# Recognizing a strand edge on a nitrite reductase subunit

The edge of a β-strand poses a double problem for a binder. Its backbone offers hydrogen bonds much like those of any other strand, so a selective partner must also fit the surrounding side chains, where hydrocarbon can lie beside charges of both signs. Here the site belongs to the small subunit of assimilatory nitrite reductase [NAD(P)H] from Bacillales, and the partner is an 82-residue minibinder.

Target sequence: MERTLSRVLIGNYSELPERLGKTVIIGDKEIAVFKLANGKIRAIENRCPHKGGVLAEGMVSGEHIFCPMHNWKINVNNGQAQAPDEGCVGTYQVEVKNNSVYVLV

Starting binder: SEEDPRFFGKRPMTILVRHKGENFFLEVEVPKNPEDLDEKDLENEIRKKVKKQYNLSEEDIDEIVEQVLENIKRFYKRRRRQ

Co-folded model of the target and the binder:
Amino acid sequence: MERTLSRVLIGNYSELPERLGKTVIIGDKEIAVFKLANGKIRAIENRCPHKGGVLAEGMVSGEHIFCPMHNWKINVNNGQAQAPDEGCVGTYQVEVKNNSVYVLV
Amino acid sequence: SEEDPRFFGKRPMTILVRHKGENFFLEVEVPKNPEDLDEKDLENEIRKKVKKQYNLSEEDIDEIVEQVLENIKRFYKRRRRQ
């Protein structure tokens, strides 16, 4: 299925806490949004591929997060779990303009 | 506030719902433990927030509150019973 992406304002860049995730729900999509230490914003599916842990509440280290349930290490740029763990989560495109953060869904 | 949801058994979330072609945006706090969820209290909190943020008819408020509550319940349902 191919669909036009919607550009959805989710908040202000300056109000997002560094190295802490935020759970954002848009319709049927549950998204984890992170502000990394380098200032980049990343958005991924919020449910860990293992047992559905809340990824937004995981520890952020560099460009990875660790699922709070079983410490699966997820790369927030591509959604891939790091070996030996197997699985991935979807990613969402993020745009930041004039202190506004948008997620394309 | 002295109650940080990440440390006191609640989690913050942002919920966006679409109603009559417009987006509505709410920040809410929900219990980490689903057994602590009081649906009536949550509905009342959501309704208060919608009324404070938006100038809407009671019908529109009711419909938005219902959508927000449905999204929160789905969050718990996806994690039920483990």
């Amino acid at each position: 299925m191919e669909r036009t992406l919607s550009r959805v304002l989710i908040g202000n860049y300056s109000e997002l806490p560094e190295r802490l995730g935020k759970t954002v729900i848009i319709g049927d999509k549950e998204i984890a949004v992170f502000k990394l230490a380098n200032g980049k914003i990343r958005a991924i599916e919020n449910r860990c591929p293992h047992k559905g842990g809340v990824l937004a509440e995981g520890m952020v280290s560099g460009e990875h997060i660790f699922c709070p349930m079983h410490n699966w290490k997820i790369n927030v740029n591509n959604g891939q779990a790091q070996a030996p763990d197997e699985g991935c989560v979807g990613t969402y495109q993020v745009e930041v303009k004039n202190n506004s953060v948008y997620v394309l869904v | 506030s002295e109650e940080d949801p990440r440390f006191f058994g609640k989690r913050p979330m942002t919920i966006l719902v679409r109603h009559k072609g417009e987006n509505f945006f709410l920040e809410v706090e929900v219990p980490k433990n689903p057994e602590d969820l009081d649906e009536k209290d949550l509905e009342n909190e959501i309704r208060k927030k919608v009324k404070k943020q938006y100038n809407l008819s009671e019908e529109d408020i009711d419909e938005i509150v219902e959508q927000v509550l449905e999204n929160i319940k789905r969050f718990y349902k996806r994690r039920r019973r483990q």

All structures and effects come from computing and comparing predicted complexes, and none is measured.

In the starting model, the binder's first strand pairs with the backbone of target T23 and I25, while its second helix and the following loop reach target E30, R47 and V54. Each variant makes one substitution in the working design, the best binder up to that point.

## 1. F75R

Binder F75, in the second helix, rests against target I25, E30 and V54. Incorporating F75R is predicted to reduce affinity sharply, and F75 stays.

The variant cannot be placed reliably on the target, so its contacts are unknown. Arginine could in principle pair with target E30, but a flexible, charged chain is probably a poor replacement for a ring lying on two aliphatic side chains.

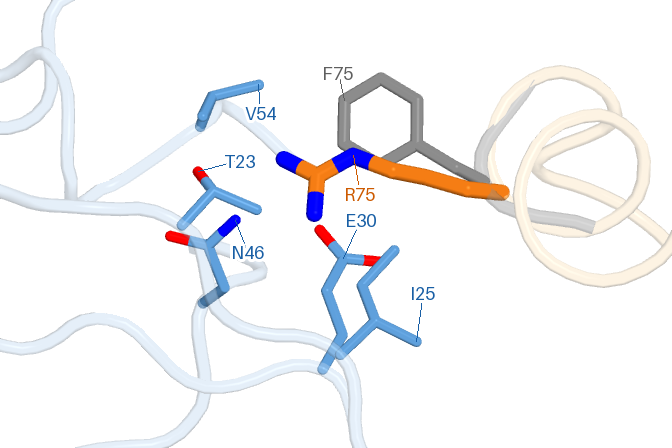
F75R laid onto the earlier design's pose, with the old side chain gray, the new one orange and target T23, I25, E30, N46 and V54 blue. Dashes in these pictures mark polar contacts in a single prediction; the description keeps to bonds found in a majority of the models.

## 2. R79N

Just beyond that helix, binder R79 forms a salt bridge with target E30, lies against target R47 and V54, and hydrogen-bonds to the backbone of target G52. With R79N, the modelled association seems to deteriorate, and the substitution is dropped.

Asparagine makes a hydrogen bond to target R47, as does the backbone of binder F75. These apparently fail to repay the loss of arginine's reach and charge.

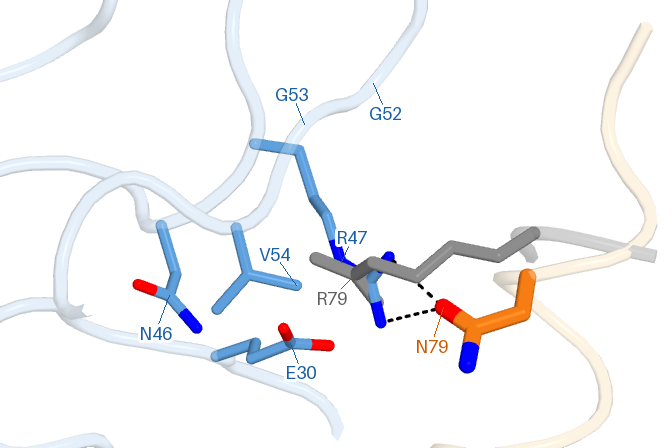
R79N beside target E30, R47, G52 and V54.

## 3. M13T

Binder M13, in the first strand, leans on target T23. When binding is assessed for M13T, the variant is predicted to bind far less strongly than the working design, which keeps M13.

No dependable bound arrangement emerges. Threonine generally suits strands, so the likelier fault is that its short, branched side chain cannot cover the surface that methionine reaches.

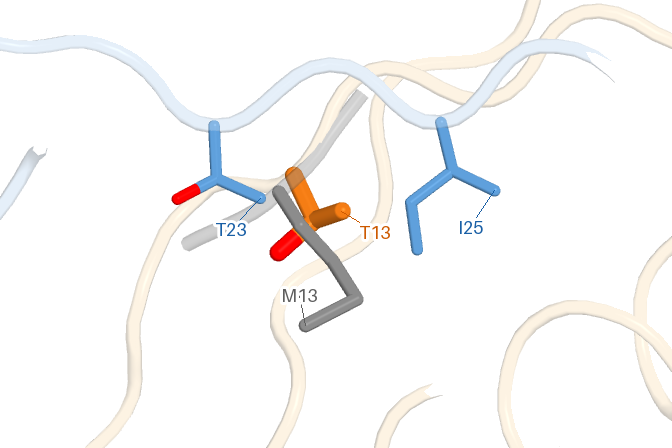
M13T beside target T23 and I25.

## 4. F25M

Binder F25, in the second strand, only grazes target L9. Incorporating F25M is expected to boost affinity, and it enters the working design.

Methionine settles against target I10. Its flexible chain can probably bend toward a nonpolar surface that the rigid ring misses, so a slimmer residue makes the fuller contact.

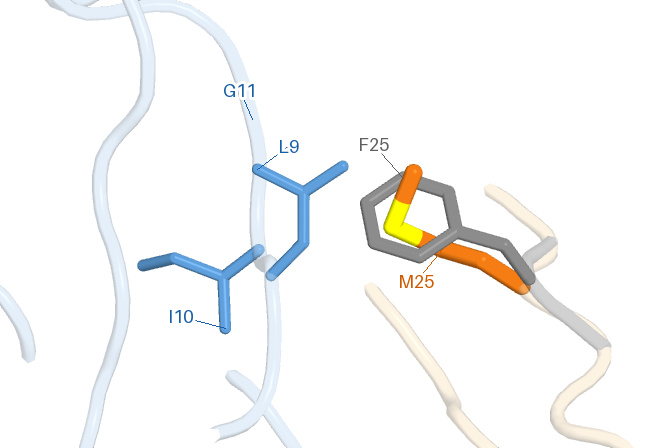
F25M beside target L9, I10 and G11.

## 5. R79Y

R79Y puts a neutral aromatic ring where the binder's arginine links target E30, R47, G52 and V54. With this substitution, the computed association seems to deteriorate greatly, and R79 is retained.

Tyrosine finds no lasting contact with the target, although the backbone of binder F75 gains a hydrogen bond to target R47. The bulky ring may be unable to follow arginine's path across this surface.

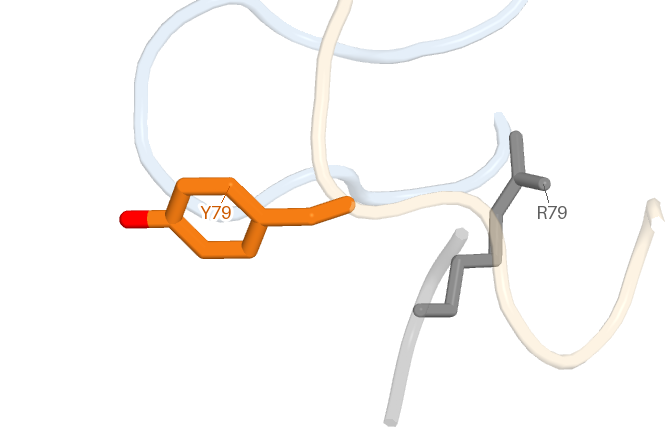
R79Y, with the old binder laid onto the new pose and no target residue close enough to draw.

## 6. T14I

Binder T14 pairs with the backbone of target T23 and I25, touches target V24 and hydrogen-bonds to target K22. Assessed for binding, the T14I variant is predicted to hold about as strongly as the working design and is not adopted.

Isoleucine loses the bond to target K22 but preserves the rest. Both residues are β-branched, which suggests that shape and backbone pairing matter more here than the hydroxyl group.

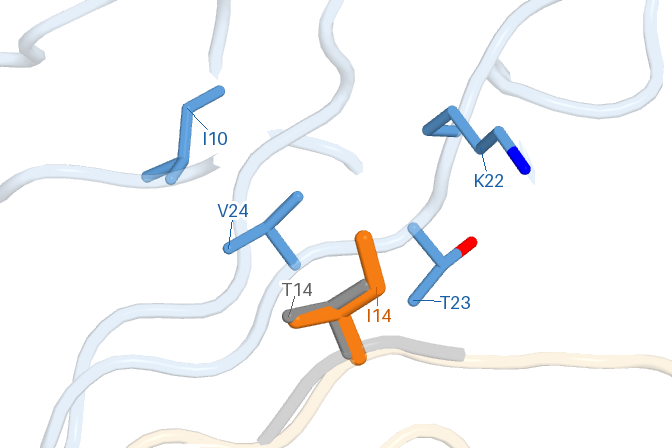
T14I beside target I10, K22, T23 and V24.

## 7. R79H

R79H replaces the binder arginine that pairs with target E30 and reaches target R47, G52 and V54. Incorporating it is not expected to alter affinity appreciably, so the working design stands.

Histidine meets the same partners, hydrogen-bonding to target E30 and the G52 backbone while resting against target E30, R47 and V54. A salt bridge thus appears dispensable if this network survives.

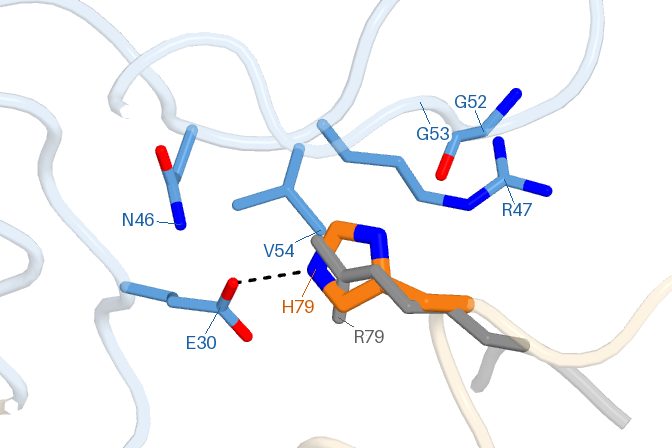
R79H beside target E30, R47, G52 and V54.

## 8. E2N

Binder E2 sits in the amino-terminal loop and has no persistent contact with the target. With E2N, the predicted association seems to hold, and the substitution is not carried forward.

Asparagine is equally unengaged. The charge removed probably lies too far from the interface to matter.

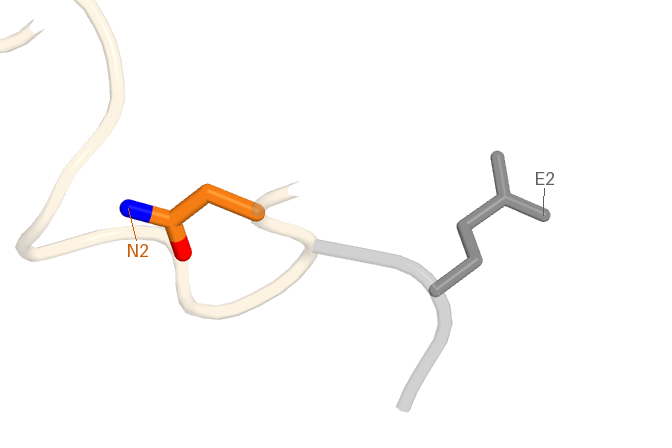
E2N, with the old binder laid onto the new pose and no target residue near enough to show.

## 9. L16I

In the working design, binder L16 of the first strand touches target I26 and pairs with the backbone of target I25. The L16I variant is computed to bind more strongly and becomes the working design, with F25M retained.

Isoleucine contacts target V8 and I10 as well as I26, and backbone pairing extends to target G27. Since the two residues are isomers, shape is the likely cause: branching at the β-carbon favors an extended strand and may seat the side chain better in this hydrophobic patch.

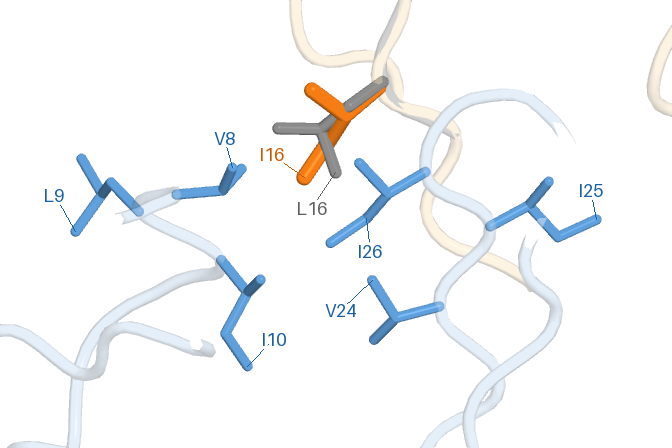
L16I beside target V8, I10, I25 and I26.

## 10. F75L

F75L places a smaller hydrocarbon where the binder's ring covers target I25, E30 and V54. Incorporating it is predicted to reduce affinity severely, and it is discarded.

Leucine still touches target I25 and E30 but misses V54. Binder R78 and R79 also lose their hydrogen bonds to the backbone of target D28 and G52, respectively. Hydrophobicity alone seems insufficient, and the ring may help to position its neighbors.

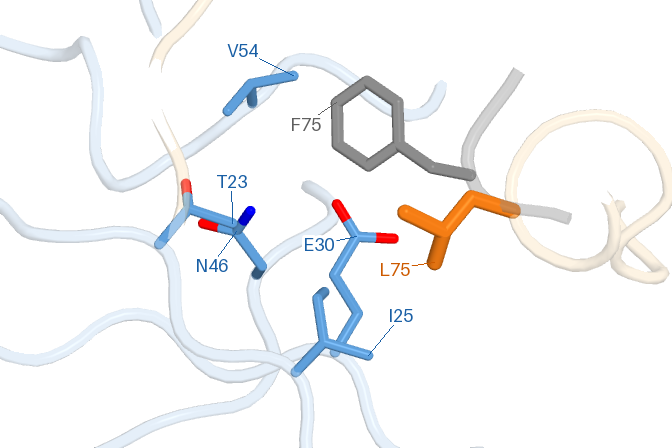
F75L beside target I25, E30 and V54.

## 11. F24Y

Binder F24, in the second strand, makes no sustained contact with the target. With F24Y, the modelled association seems unchanged, and F24 stays.

The added hydroxyl finds no target partner. Side chains alternate between the faces of a strand, so this one presumably points away from the surface that binder M25 meets.

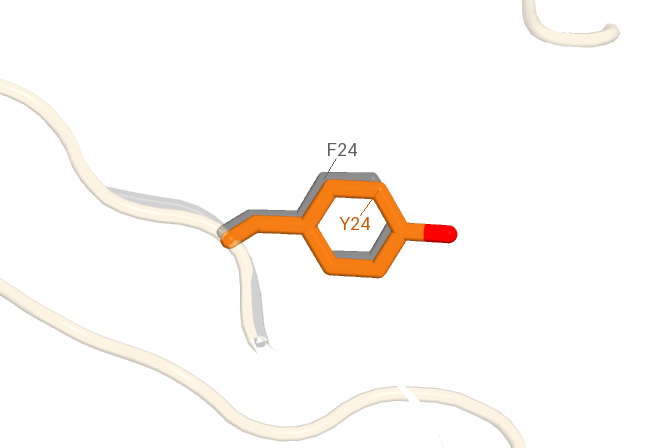
F24Y, with no target residue close enough to draw.

## 12. R81H

Binder R81, near the carboxyl terminus, has no regular partner on the target. In predicted binding, the R81H variant roughly matches the working design, which is left as it is.

Histidine merely brushes target K51. So slight a contact from a terminal loop probably contributes little.

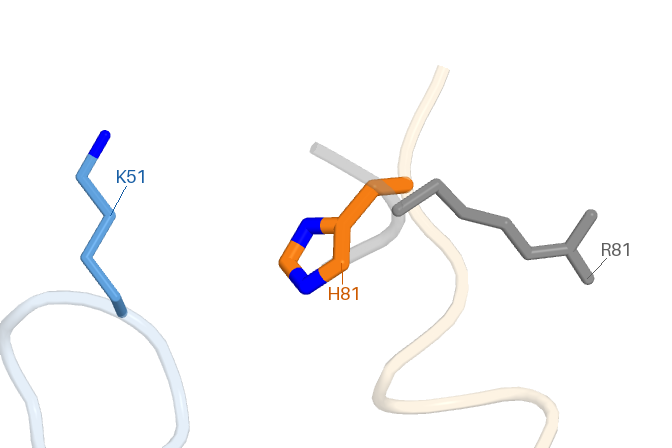
R81H beside target K51.

## 13. F75H

F75H offers a smaller, polar ring in place of the binder phenyl group on target I25, E30 and V54. Incorporating it is expected to reduce affinity, and phenylalanine remains.

Histidine hydrogen-bonds to target E30 and R47, adds a backbone bond to the latter, and still lies against target E30 and V54. However, it leaves target I25, binder R74 loses its bond to target G27, and binder R78 parts from target R47. The new polar contacts, even with less crowding of positive charges, seem to compensate only partly.

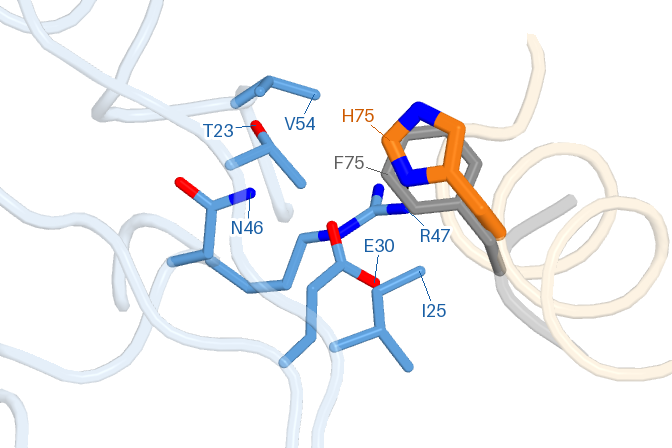
F75H beside target I25, E30, R47 and V54.

## 14. R79K

R79K conserves the positive charge of the binder residue that spans target E30, R47, G52 and V54. With this substitution, the predicted association seems to weaken, and it is set aside.

Lysine makes no stable target contact. Binder R78 gains a salt bridge to target E30 and binder F75 engages target R47, while binder R11 loses its packing against target E57. Charge alone is apparently inadequate at position 79. Arginine and histidine share a flat, nitrogen-rich group that can pack and hydrogen-bond at once, which lysine lacks.

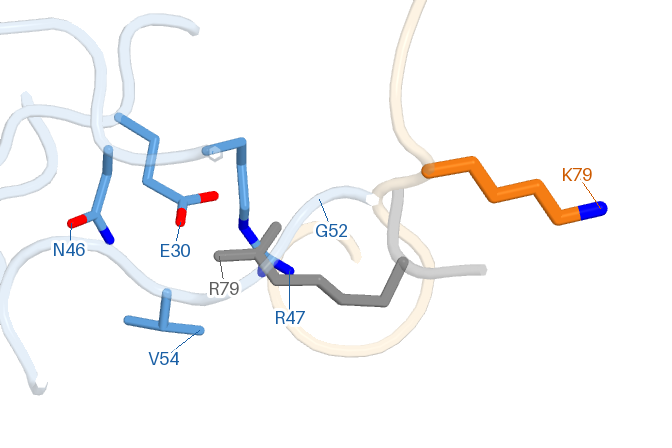
R79K beside target E30, R47, G52 and V54.

## 15. F75S

F75S removes the binder's ring from target I25, E30 and V54, leaving a small polar side chain. The variant is modelled as binding less strongly than the working design and is not kept.

Serine hydrogen-bonds to target E30 and R47, with a backbone bond to the latter as well. The ring's packing is gone, and binder R79 loses its links to target E30 and G52. New polar bonds may explain why serine, like histidine, costs less than leucine.

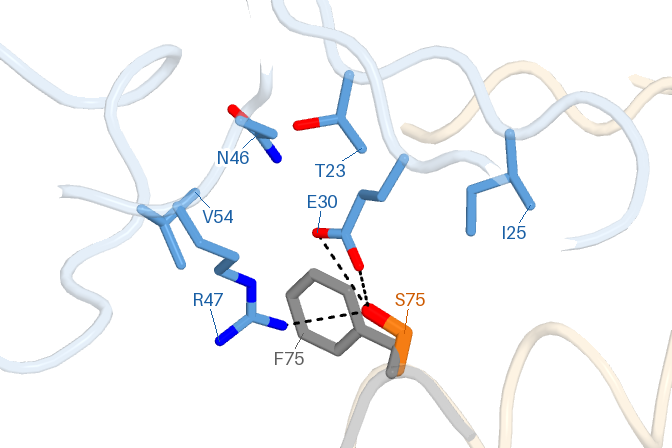
F75S beside target I25, E30, R47 and V54.

## 16. R79H alongside I16

R79H now exchanges the binder arginine at target E30, R47, G52 and V54 in a design that carries L16I. Incorporating it is predicted to leave affinity about the same, and R79 stays.

Histidine again preserves these partners. Binder R78 gains a salt bridge to target E30 and a backbone hydrogen bond with target R47, while binder R74 releases target G27 and binder F75 leaves target I25. The gains and losses plausibly cancel.

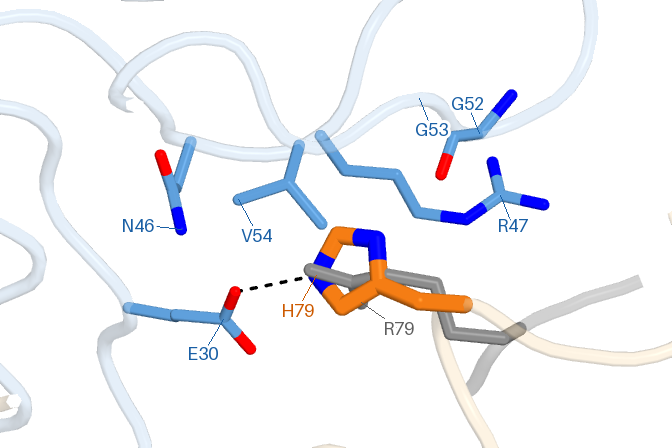
R79H beside target E30, N46, R47, G52 and V54.

## What the target asks of a binder

The best design is F25M/L16I. It is predicted to bind far more strongly than the starting binder, and its interface is modelled with confidence.

Final binder: SEEDPRFFGKRPMTIIVRHKGENFMLEVEVPKNPEDLDEKDLENEIRKKVKKQYNLSEEDIDEIVEQVLENIKRFYKRRRRQ

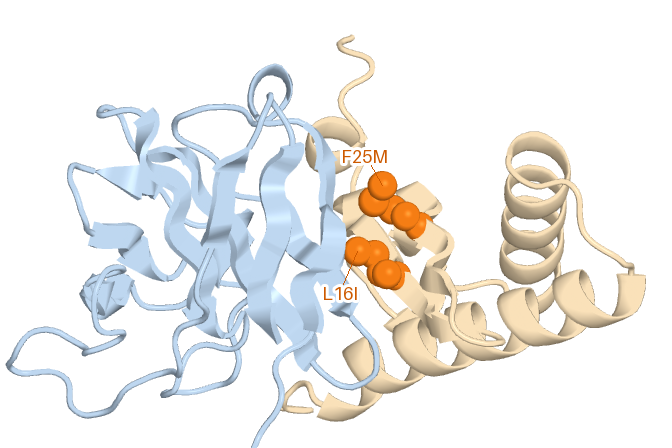
The final complex, with the target pale blue, the binder pale orange and the F25M/L16I side chains as orange spheres.

The predictions favor a binder strand that pairs, through positions 14 and 16, with the backbone of target T23, I25 and G27. Beside it, they favor well-fitted nonpolar side chains: isoleucine at 16 over target V8, I10 and I26, and flexible methionine at 25, also on target I10. Position 14 accepts threonine or isoleucine, whereas position 13 strongly prefers the long methionine to threonine.

Around target E30 and V54, the models favor phenylalanine at binder position 75. Histidine and serine fall short despite their hydrogen bonds, and leucine and arginine fare worse still. Position 79 calls for arginine or histidine, which connect target E30 to the G52 backbone while lying against target R47 and V54. Asparagine, lysine and especially tyrosine are disfavored there.

The substitutions at binder positions 2, 24 and 81 make little predicted difference. Within the interface, the predictions warn against assuming that a side chain of the same charge or similar hydrophobicity will serve, when its shape no longer reaches the same partners.